User: The target is a DUF2922 domain-containing protein from an unclassified Veillonella, possibly just one domain of it: MAASTVVKKELHLVFTDTSKEEVNIVVAFPKEGVTKTEIDTVGQLMVEKDVLRGRKDQRLTNFQHGALVTTESTVVE

The starting binder is an antibody Fv: VH: EVQLVESGGGLVQPGGSLRLSCAASGFDLSVFYIHWVRQAPGKGLEWVGWISTFFGDTDYADSVKGRFTISADTSKNTAYLQMNSLRAEDTAVYYCARREPPYSYWGQGTLVTVSS VL: DIQMTQSPSSLSASVGDRVTITCRASQDIDYELAWYQQKPGKAPKLLIYSYKNRYSGVPSRFSGSGSGTDFTLTISSLQPEDFATYYCQQDLESPRTFGQGTKVEIK

Predicted starting complex, target first:
């Protein structure tokens, strides 16, 4: 059985907004070799500078963590 | 680099409809809020509304609520402003802008004239 | 809604003058105040964000200050290219609102 697999890598930045709800913002593929320190710096800066808004135009209040999410999709034959 | 280009403006009669486009390049429309801001001739700036395709929500100024609809086609990296039941007071240059920080990137604007 | 009130509505000044434009919010907007410059026939350009930070490429003669509800844009030495209309804008919440504008004319 020959299958094709699509691998997708995303950086998920996890925040809390002013409604105290978790907000998961997906950033298109980051540079390879990105470090935890670099991710944490970016996430904290996004809160500090109010760069992006959560649902319903809510301010992001806290950066929780980043997660590198890898998704594999295999065609079923 | 980052660019926003509005199009679709023109002359329309009161009660008519018109759809404006905001073509984005240099960034992914689905990540940012896109705002529409308008300016009547000789007047100040007025916020019209925003869309976030990532969260699937919109909001509108009271003056246009129920008449205007903001949408987007992420495959074309383009936002739209559908304007219905147009009135003379809707005559303005319409800008789209990316929020980050506030409005660091604006299009050149497209003029909508609502006149008999 | 948060109303933004600019003062003055217009002013005339000479090259080299110090110009001050004020903006008052009807309620506390934290740090979420921006200043824009607009020349006739052009889109607004961001000058100041987060009430005090100059946007990239903005000359150092432009500065912002204030807090909470009262904000100021200062042009320390007016240049001929500074002839324009200036707007403040709160970016705290929808609806985003702008001051009515201050037209700066060169004598």
């Amino acid at each position: 059985m020959a299958a094709s697999t699509v691998v997708k890598k995303e950086l998920h930045l996890v925040f809390t907004d002013t409604s105290k709800e978790e907000v998961n913002i997906v950033v298109a593929f980051p540079k390879e070799g990105v470090t935890k320190t670099e991710i944490d710096t970016v996430g904290q800066l996004m809160v500090e500078k109010d760069v992006l808004r959560g649902r319903k135009d809510q301010r992001l209040t806290n950066f929780q963590h980043g997660a590198l999410v890898t998704t594999e999709s295999t065609v079923v034959e | 680099e980052v660019q926003l280009v509005e199009s679709g403006g023109g002359l329309v009669q009161p009660g008519g409809s018109l759809r404006l486009s905001c073509a984005a390049s240099g960034f992914d429309l689905s990540v940012f809020y896109i705002h529409w801001v308008r300016q009547a001739p000789g007047k100040g700036l007025e916020w019209v509304g925003w869309i976030s395709t990532f969260f699937g929500d919109t909001d509108y100024a009271d003056s246009v609520k129920g008449r205007f609809t903001i949408s987007a086609d992420t495959s074309k990296n383009t936002a739209y402003l559908q304007m219905n039941s147009l009135r003379a007071e809707d005559t303005a240059v319409y800008y789209c802008a990316r929020r980050e920080p506030p409005y660091s990137y604006w299009g050149q604007g497209t003029l909508v004239t609502v006149s008999s | 809604d948060i109303q933004m009130t600019q003062s003055p509505s217009s002013l005339s000044a000479s090259v080299g003058d110090r110009v001050t434009i004020t903006c008052r919010a009807s309620q506390d907007i934290d740090y979420e105040l921006a200043w824009y410059q607009q020349k006739p026939g052009k889109a607004p350009k961001l000058l100041i964000y987060s009430y005090k930070n100059r946007y990239s490429g903005v000359p150092s003669r432009f500065s912002g200050s204030g807090s909470g509800t009262d904000f100021t844009l200062t042009i320390s030495s007016l240049q001929p290219e500074d002839f324009a209309t200036y707007y403040c804008q709160q970016d705290l919440e929808s609806p985003r609102t702008f001051g009515q504008g201050t037209k700066v004319e060169i004598k």

Where do they meet?

Advisor: The site spans target strand residues Val23 to Val27, helical Leu45 and Lys49, and a charged loop from Asp50 to Arg59. HC and LC mark the binder's heavy and light chains, each numbered sequentially rather than by an antibody scheme. All structures and outcomes here are computed, and none is measured.

User: HC Asp57 hydrogen-bonds to the backbone of target Lys56, and the LC Asp91 backbone bonds to target Arg53. What happens with HC Asp57 to Pro plus LC Asp91 to Glu?

Advisor: The variant ranks far lower, so the start remains the working design. No reliable pose emerges, leaving the new contacts unknown. Proline may distort its loop, but either replacement could be responsible.

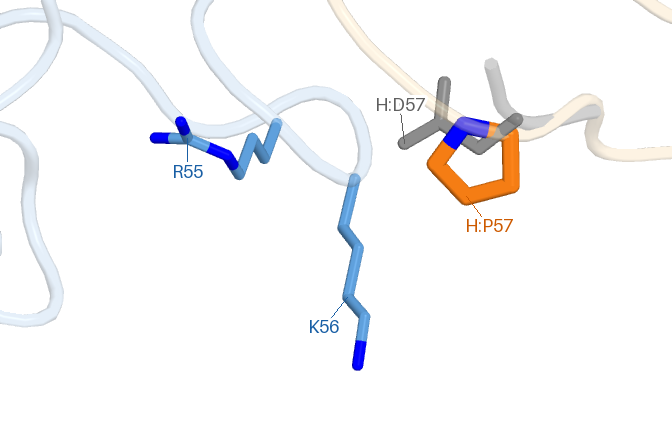
HC Asp57 to Pro is overlaid on the earlier pose near target Arg55 and Lys56, with the old side chain gray, the new orange and target residues blue. Here and below, any dashes link polar atoms that lie close in one sampled model; the text counts only contacts that most of the models share.

User: HC Phe32 rests against target Leu52. What about HC Phe32 to Met?

Advisor: Computed binding is about the same, and Phe stays. Methionine only grazes Leu52, suggesting that close packing here is dispensable.

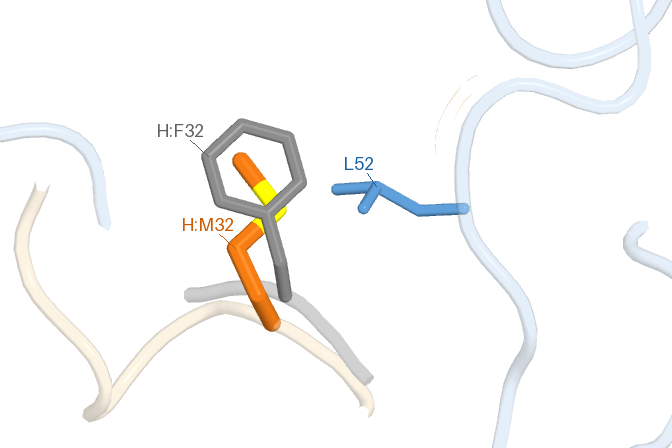
HC Phe32 to Met is shown with target Leu52.

User: HC Phe54, in CDR-H2, just brushes target Asn24 and Val26. How does HC Phe54 to Gln fare?

Advisor: Predicted affinity is higher, and Gln54 enters the working design. It lies against target Ile25 and hydrogen-bonds to the Val26 backbone, while HC Phe55 also gains contact with Ile25. The amide probably satisfies an exposed backbone group on the strand, which a phenyl ring cannot do.

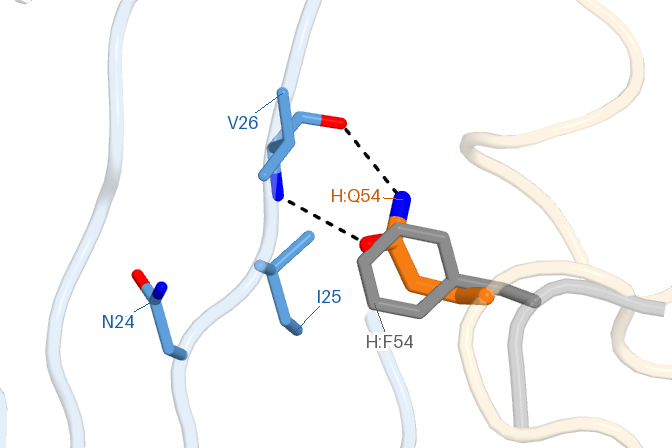
HC Phe54 to Gln appears beside target Asn24, Ile25 and Val26.

User: HC Gln54 now holds that strand, and HC Asp57 contacts target Lys56. What of HC Gln54 to Ala with HC Asp57 to Ser?

Advisor: Computed binding goes down, so neither is kept. Neither small residue keeps a steady hold on the target. Losing the hydrogen bonds to its backbone is a plausible cause, though the two effects are not separated.

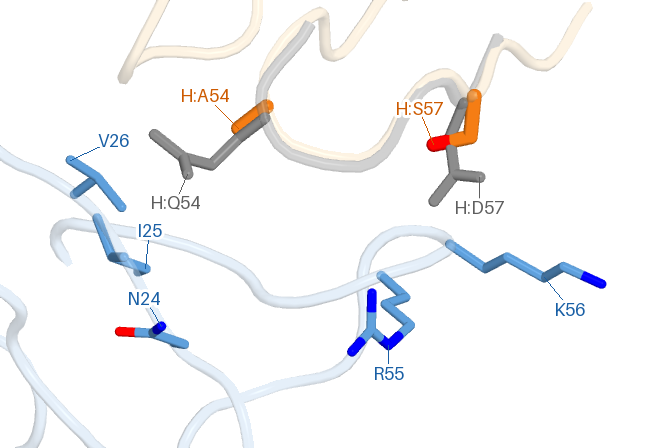
HC Gln54 to Ala and HC Asp57 to Ser are shown with target Asn24 to Val26, Arg55 and Lys56.

User: LC Asp30 forms a salt bridge with target Arg59. What does LC Asp30 to Thr do?

Advisor: The ranking hardly moves, and Asp remains. Threonine has no lasting target contact, so this CDR-L1 bridge seems to contribute little.

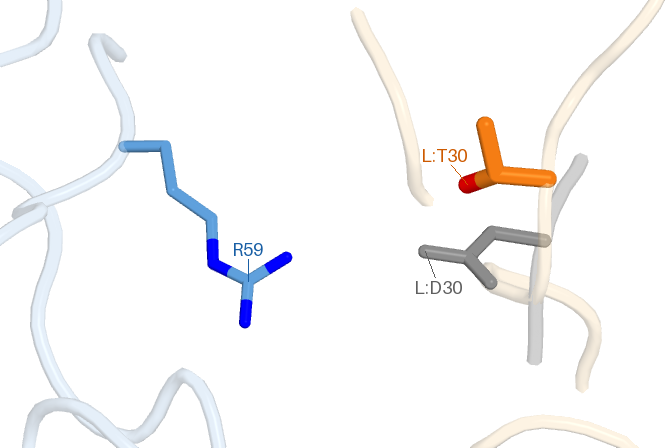
LC Asp30 to Thr is drawn with target Arg59.

User: In CDR-H3, HC Glu100 lightly touches target Val51. And HC Glu100 to Gly?

Advisor: This replacement is predicted to improve binding and is carried forward. Glycine also only skims Val51, but HC Phe32 now meets that residue and LC Asp91 gains a salt bridge to target Arg53, while some other polar contacts drop away. Removing an acid near target Asp50, or letting the loop bend more freely, may explain the gain.

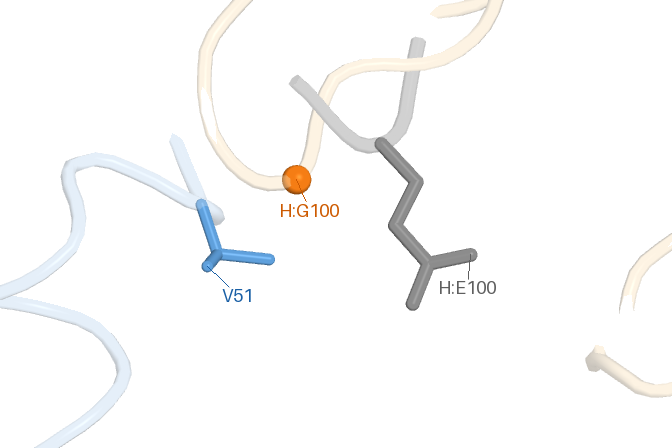
HC Glu100 to Gly is shown beside target Val51.

User: HC Pro101 leans on target Lys49, while LC Arg96 pairs with target Asp57 near the like-charged target Arg53. What follows from HC Pro101 to Gly with LC Arg96 to Lys?

Advisor: Computed binding goes up, and both join the working design. LC Lys96 keeps the salt bridge and remains near Arg53. HC Gly101 makes only glancing contact, but HC Pro102 takes over at Lys49, HC Val31 reaches target Leu52, and HC Arg99 bonds to the target Val51 backbone. CDR-H3 may settle more comfortably, although neither replacement can be credited alone.

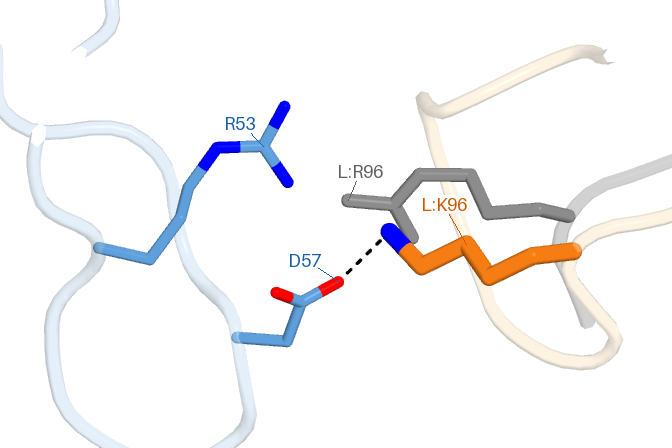
LC Arg96 to Lys appears with target Arg53 and Asp57.

User: HC Phe32 contacts target Leu52, and LC Ser50 scarcely reaches target Lys49 and Asp50. How about HC Phe32 to Tyr plus LC Ser50 to Gln?

Advisor: Predicted affinity is essentially unchanged, and neither is adopted. Tyrosine keeps the Leu52 contact and glutamine settles against Asp50, so an added contact need not bring a benefit.

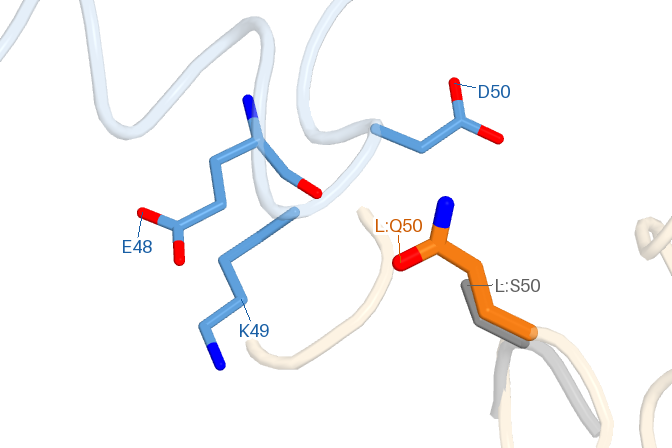
LC Ser50 to Gln is shown near target Glu48, Lys49 and Asp50.

User: HC Gly100 sits at the fringe of target Asp50 and Val51. What comes of HC Gly100 to Tyr?

Advisor: It ranks lower, so Gly stays. The ring adds no firm contact, and HC Arg99 loses its hydrogen bonds to the Asp50 and Val51 backbone, although HC Gly101 gains one with Asp50. Since glycine outranks both glutamate and tyrosine, small size or backbone freedom is a likelier explanation than charge alone.

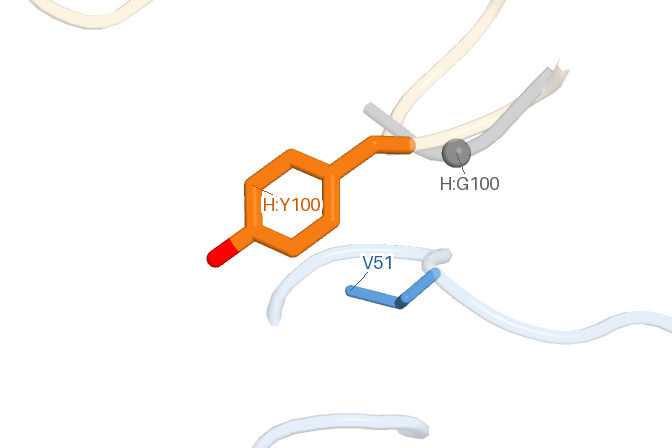
HC Gly100 to Tyr is drawn beside target Val51.

User: HC Tyr33 lies against target Arg53 and Asp57 and bonds to the target backbone at Gly54, Lys56 and Asp57. HC Pro102 touches target Lys49 and Val51. What about HC Tyr33 to Pro with HC Pro102 to Lys?

Advisor: The pair is predicted to impair binding severely and is dropped. HC Pro33 has no stable target contact. HC Lys102 bridges to target Asp50 but approaches the positive target Arg53 and Arg59, and HC Arg99 loses its bonds to the target backbone. Lost hydrogen bonds and charge repulsion could both contribute.

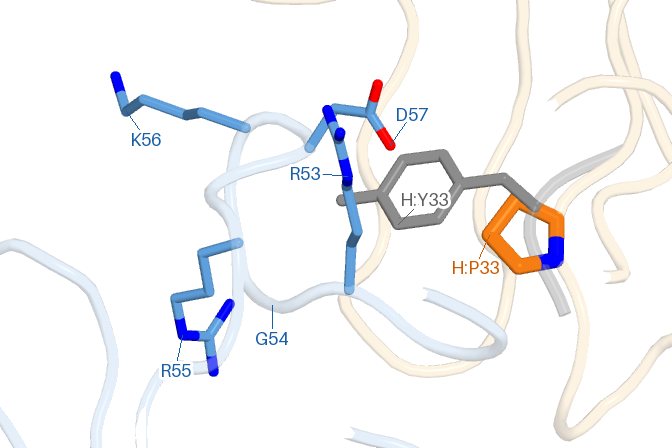
HC Tyr33 to Pro is shown with target Arg53 through Asp57.

User: HC Asp57 touches target Lys56 and bonds to its backbone. What does HC Asp57 to Thr do alone?

Advisor: Computed binding holds about level, and Asp is retained. Threonine makes no persistent contact, so that bond appears expendable. This hints that losing HC Gln54 mattered more in the earlier Ala and Ser variant.

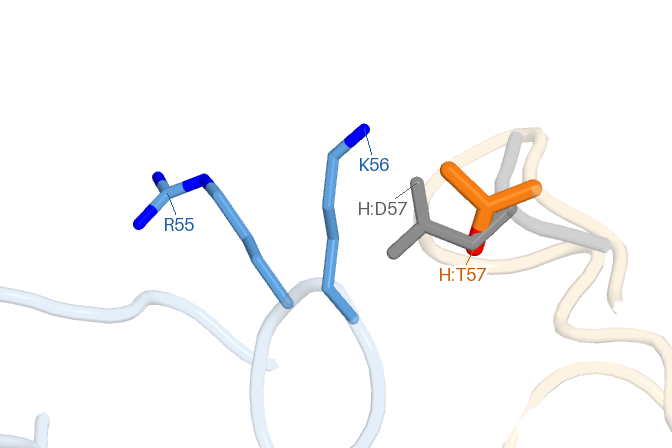
HC Asp57 to Thr appears near target Arg55 and Lys56.

User: HC Tyr33 grips the target loop, while LC Ser50 grazes target Lys49 and Asp50. How does HC Tyr33 to Lys with LC Ser50 to Gly compare?

Advisor: Predicted affinity is lower, and the working design stands. Lysine keeps the bond to target Gly54 and forms a salt bridge with target Asp57, but lacks the ring's packing and tyrosine's other hydrogen bonds. LC Gly50 has no steady partner. Losing tyrosine is the likelier cause, though it is not isolated.

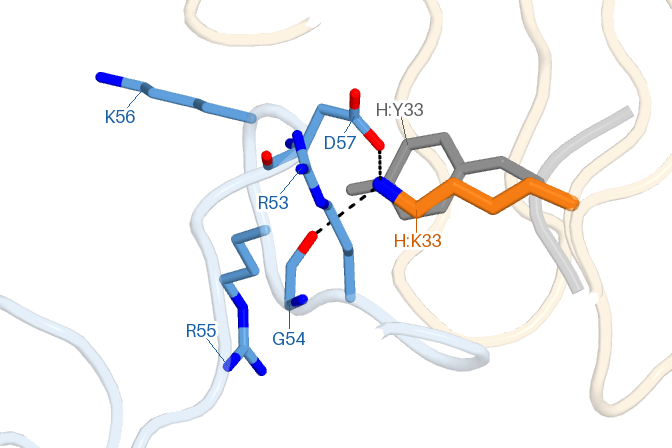
HC Tyr33 to Lys is drawn with target Arg53 through Asp57.

User: With HC Phe32 still against target Leu52, what about HC Phe32 to Tyr by itself?

Advisor: It ranks about the same and is not taken up. Either ring meets Leu52, and the hydroxyl apparently adds little.

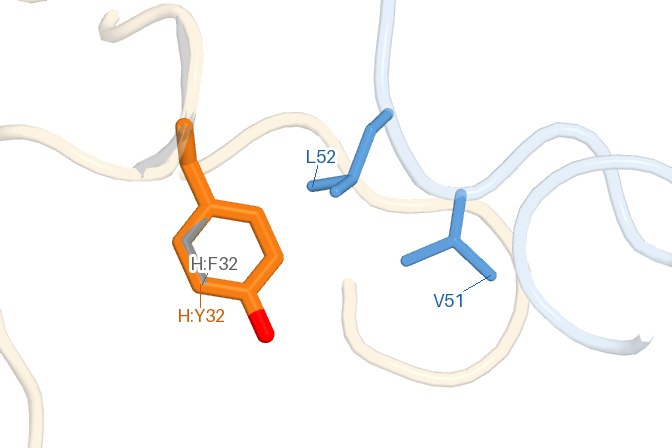
HC Phe32 to Tyr is shown beside target Val51 and Leu52.

User: HC Phe55 spans target Val23 and Ile25 on the strand and Gly54 and Arg55 on the loop. And HC Phe55 to Gln?

Advisor: There is little change in predicted affinity, so Phe stays. Glutamine keeps the loop contacts but loses the strand, and HC Gln54 slips off Ile25. New packing by HC Tyr33 and LC Lys96 may compensate, but the contacts do not clearly explain the tolerance.

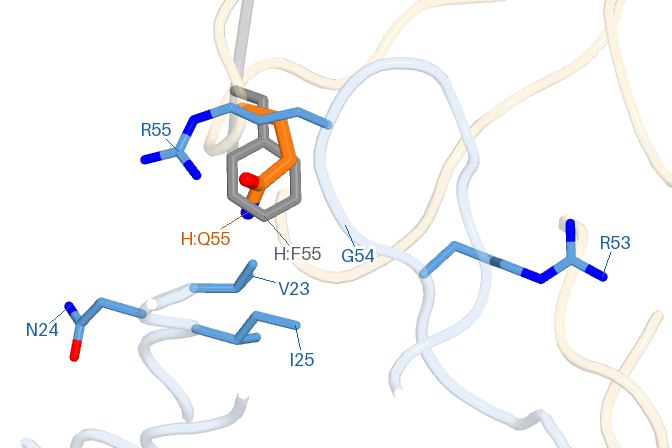
HC Phe55 to Gln appears with target Val23 to Ile25 and Arg53 to Arg55.

User: What happens with HC Asp57 to Glu, where the aspartate contacts target Lys56?

Advisor: The variant ranks roughly level and is set aside. Glutamate preserves the backbone bond and also reaches target Arg55, while HC Tyr33 and HC Trp50 lose contacts with Lys56. These shifts may cancel.

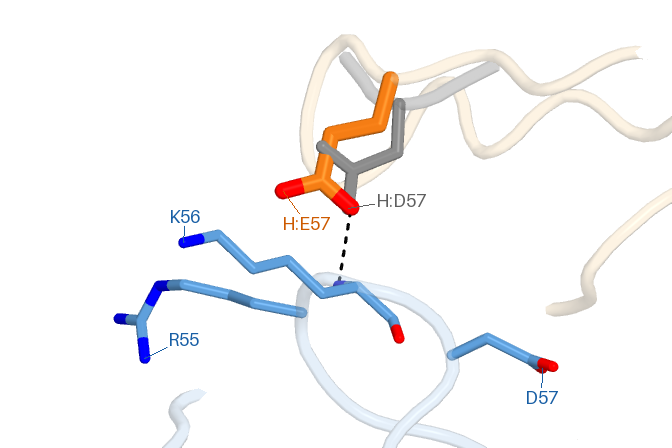
HC Asp57 to Glu is shown with target Arg55, Lys56 and Asp57.

User: HC Tyr103 rests on target Val51. What is the effect of HC Tyr103 to Leu?

Advisor: Computed binding stays much the same, and Tyr remains. Leucine loses the contact and HC Pro102 loses its packing too, but HC Phe32 picks up Val51 and LC Tyr49 meets target Lys49. Neighbors seem able to cover this patch.

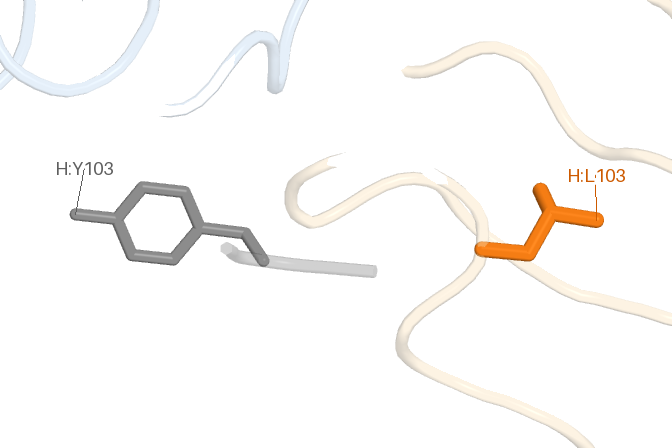
HC Tyr103 to Leu is shown with the old binder overlaid on the new pose and no target residue near enough to draw.

User: HC Gln54 lies along target Ile25 and Val26, bonding to the Val26 backbone. What about HC Gln54 to Phe?

Advisor: Predicted affinity is far lower, so Gln is kept. The ring fits against target Asn24, Ile25 and Val26 but cannot make the hydrogen bond, and HC Val31 loses target Val27. Packing alone seems a poor substitute for the amide.

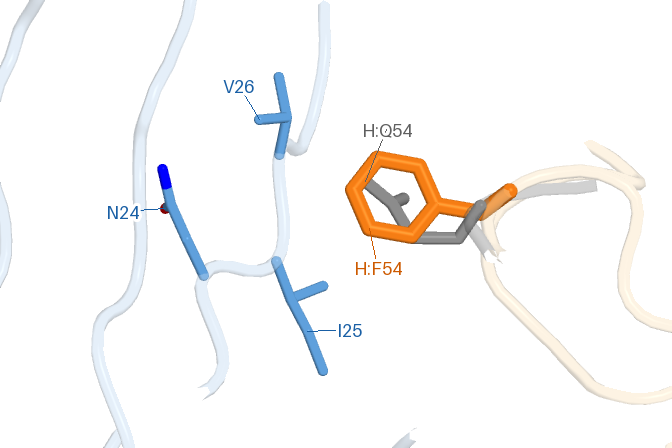
HC Gln54 to Phe is drawn beside target Asn24, Ile25 and Val26.

User: Which design ranks highest overall?

Advisor: The working design carrying HC Phe54 to Gln, HC Glu100 to Gly, HC Pro101 to Gly and LC Arg96 to Lys. It ranks far higher than the start, and its interface is predicted with confidence.

Its sequence is: VH: EVQLVESGGGLVQPGGSLRLSCAASGFDLSVFYIHWVRQAPGKGLEWVGWISTQFGDTDYADSVKGRFTISADTSKNTAYLQMNSLRAEDTAVYYCARRGGPYSYWGQGTLVTVSS VL: DIQMTQSPSSLSASVGDRVTITCRASQDIDYELAWYQQKPGKAPKLLIYSYKNRYSGVPSRFSGSGSGTDFTLTISSLQPEDFATYYCQQDLESPKTFGQGTKVEIK

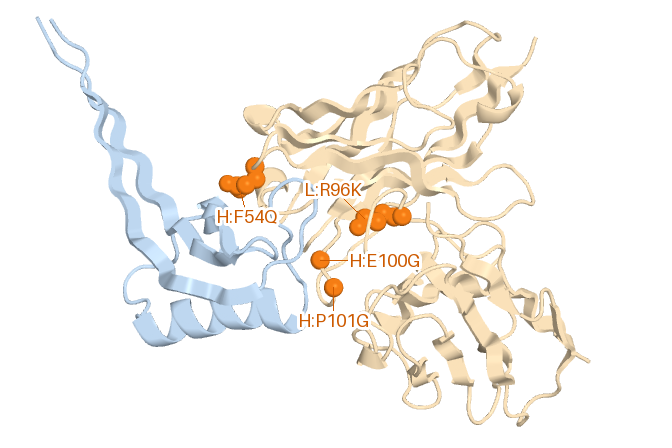
The whole final complex shows the target in pale blue and the binder in pale orange, with side chains that differ from the start as orange spheres.

User: What does this target want from a binder?

Advisor: The predictions favor side chains that hydrogen-bond to its exposed backbone. Gln at HC 54, facing target Val26, has the clearest support. Tyr at HC 33 appears to anchor the target loop, though it is only replaced alongside other residues. In CDR-H3 they favor Gly at HC 100, and Gly at HC 101 together with Lys at LC 96.

The modelled interface also matches the loop's charges: HC Arg99 meets target Asp50, LC Lys96 meets target Asp57, and LC Glu32 and LC Asp91 meet target Arg53. No variant isolates what these bridges are worth.

HC 32, 55, 57 and 103 and LC 30 tolerate the single replacements tried, without gain. The predictions argue against Phe at HC 54 and bulk at HC 100 and, less certainly, against giving up HC Tyr33 or placing proline at HC 57.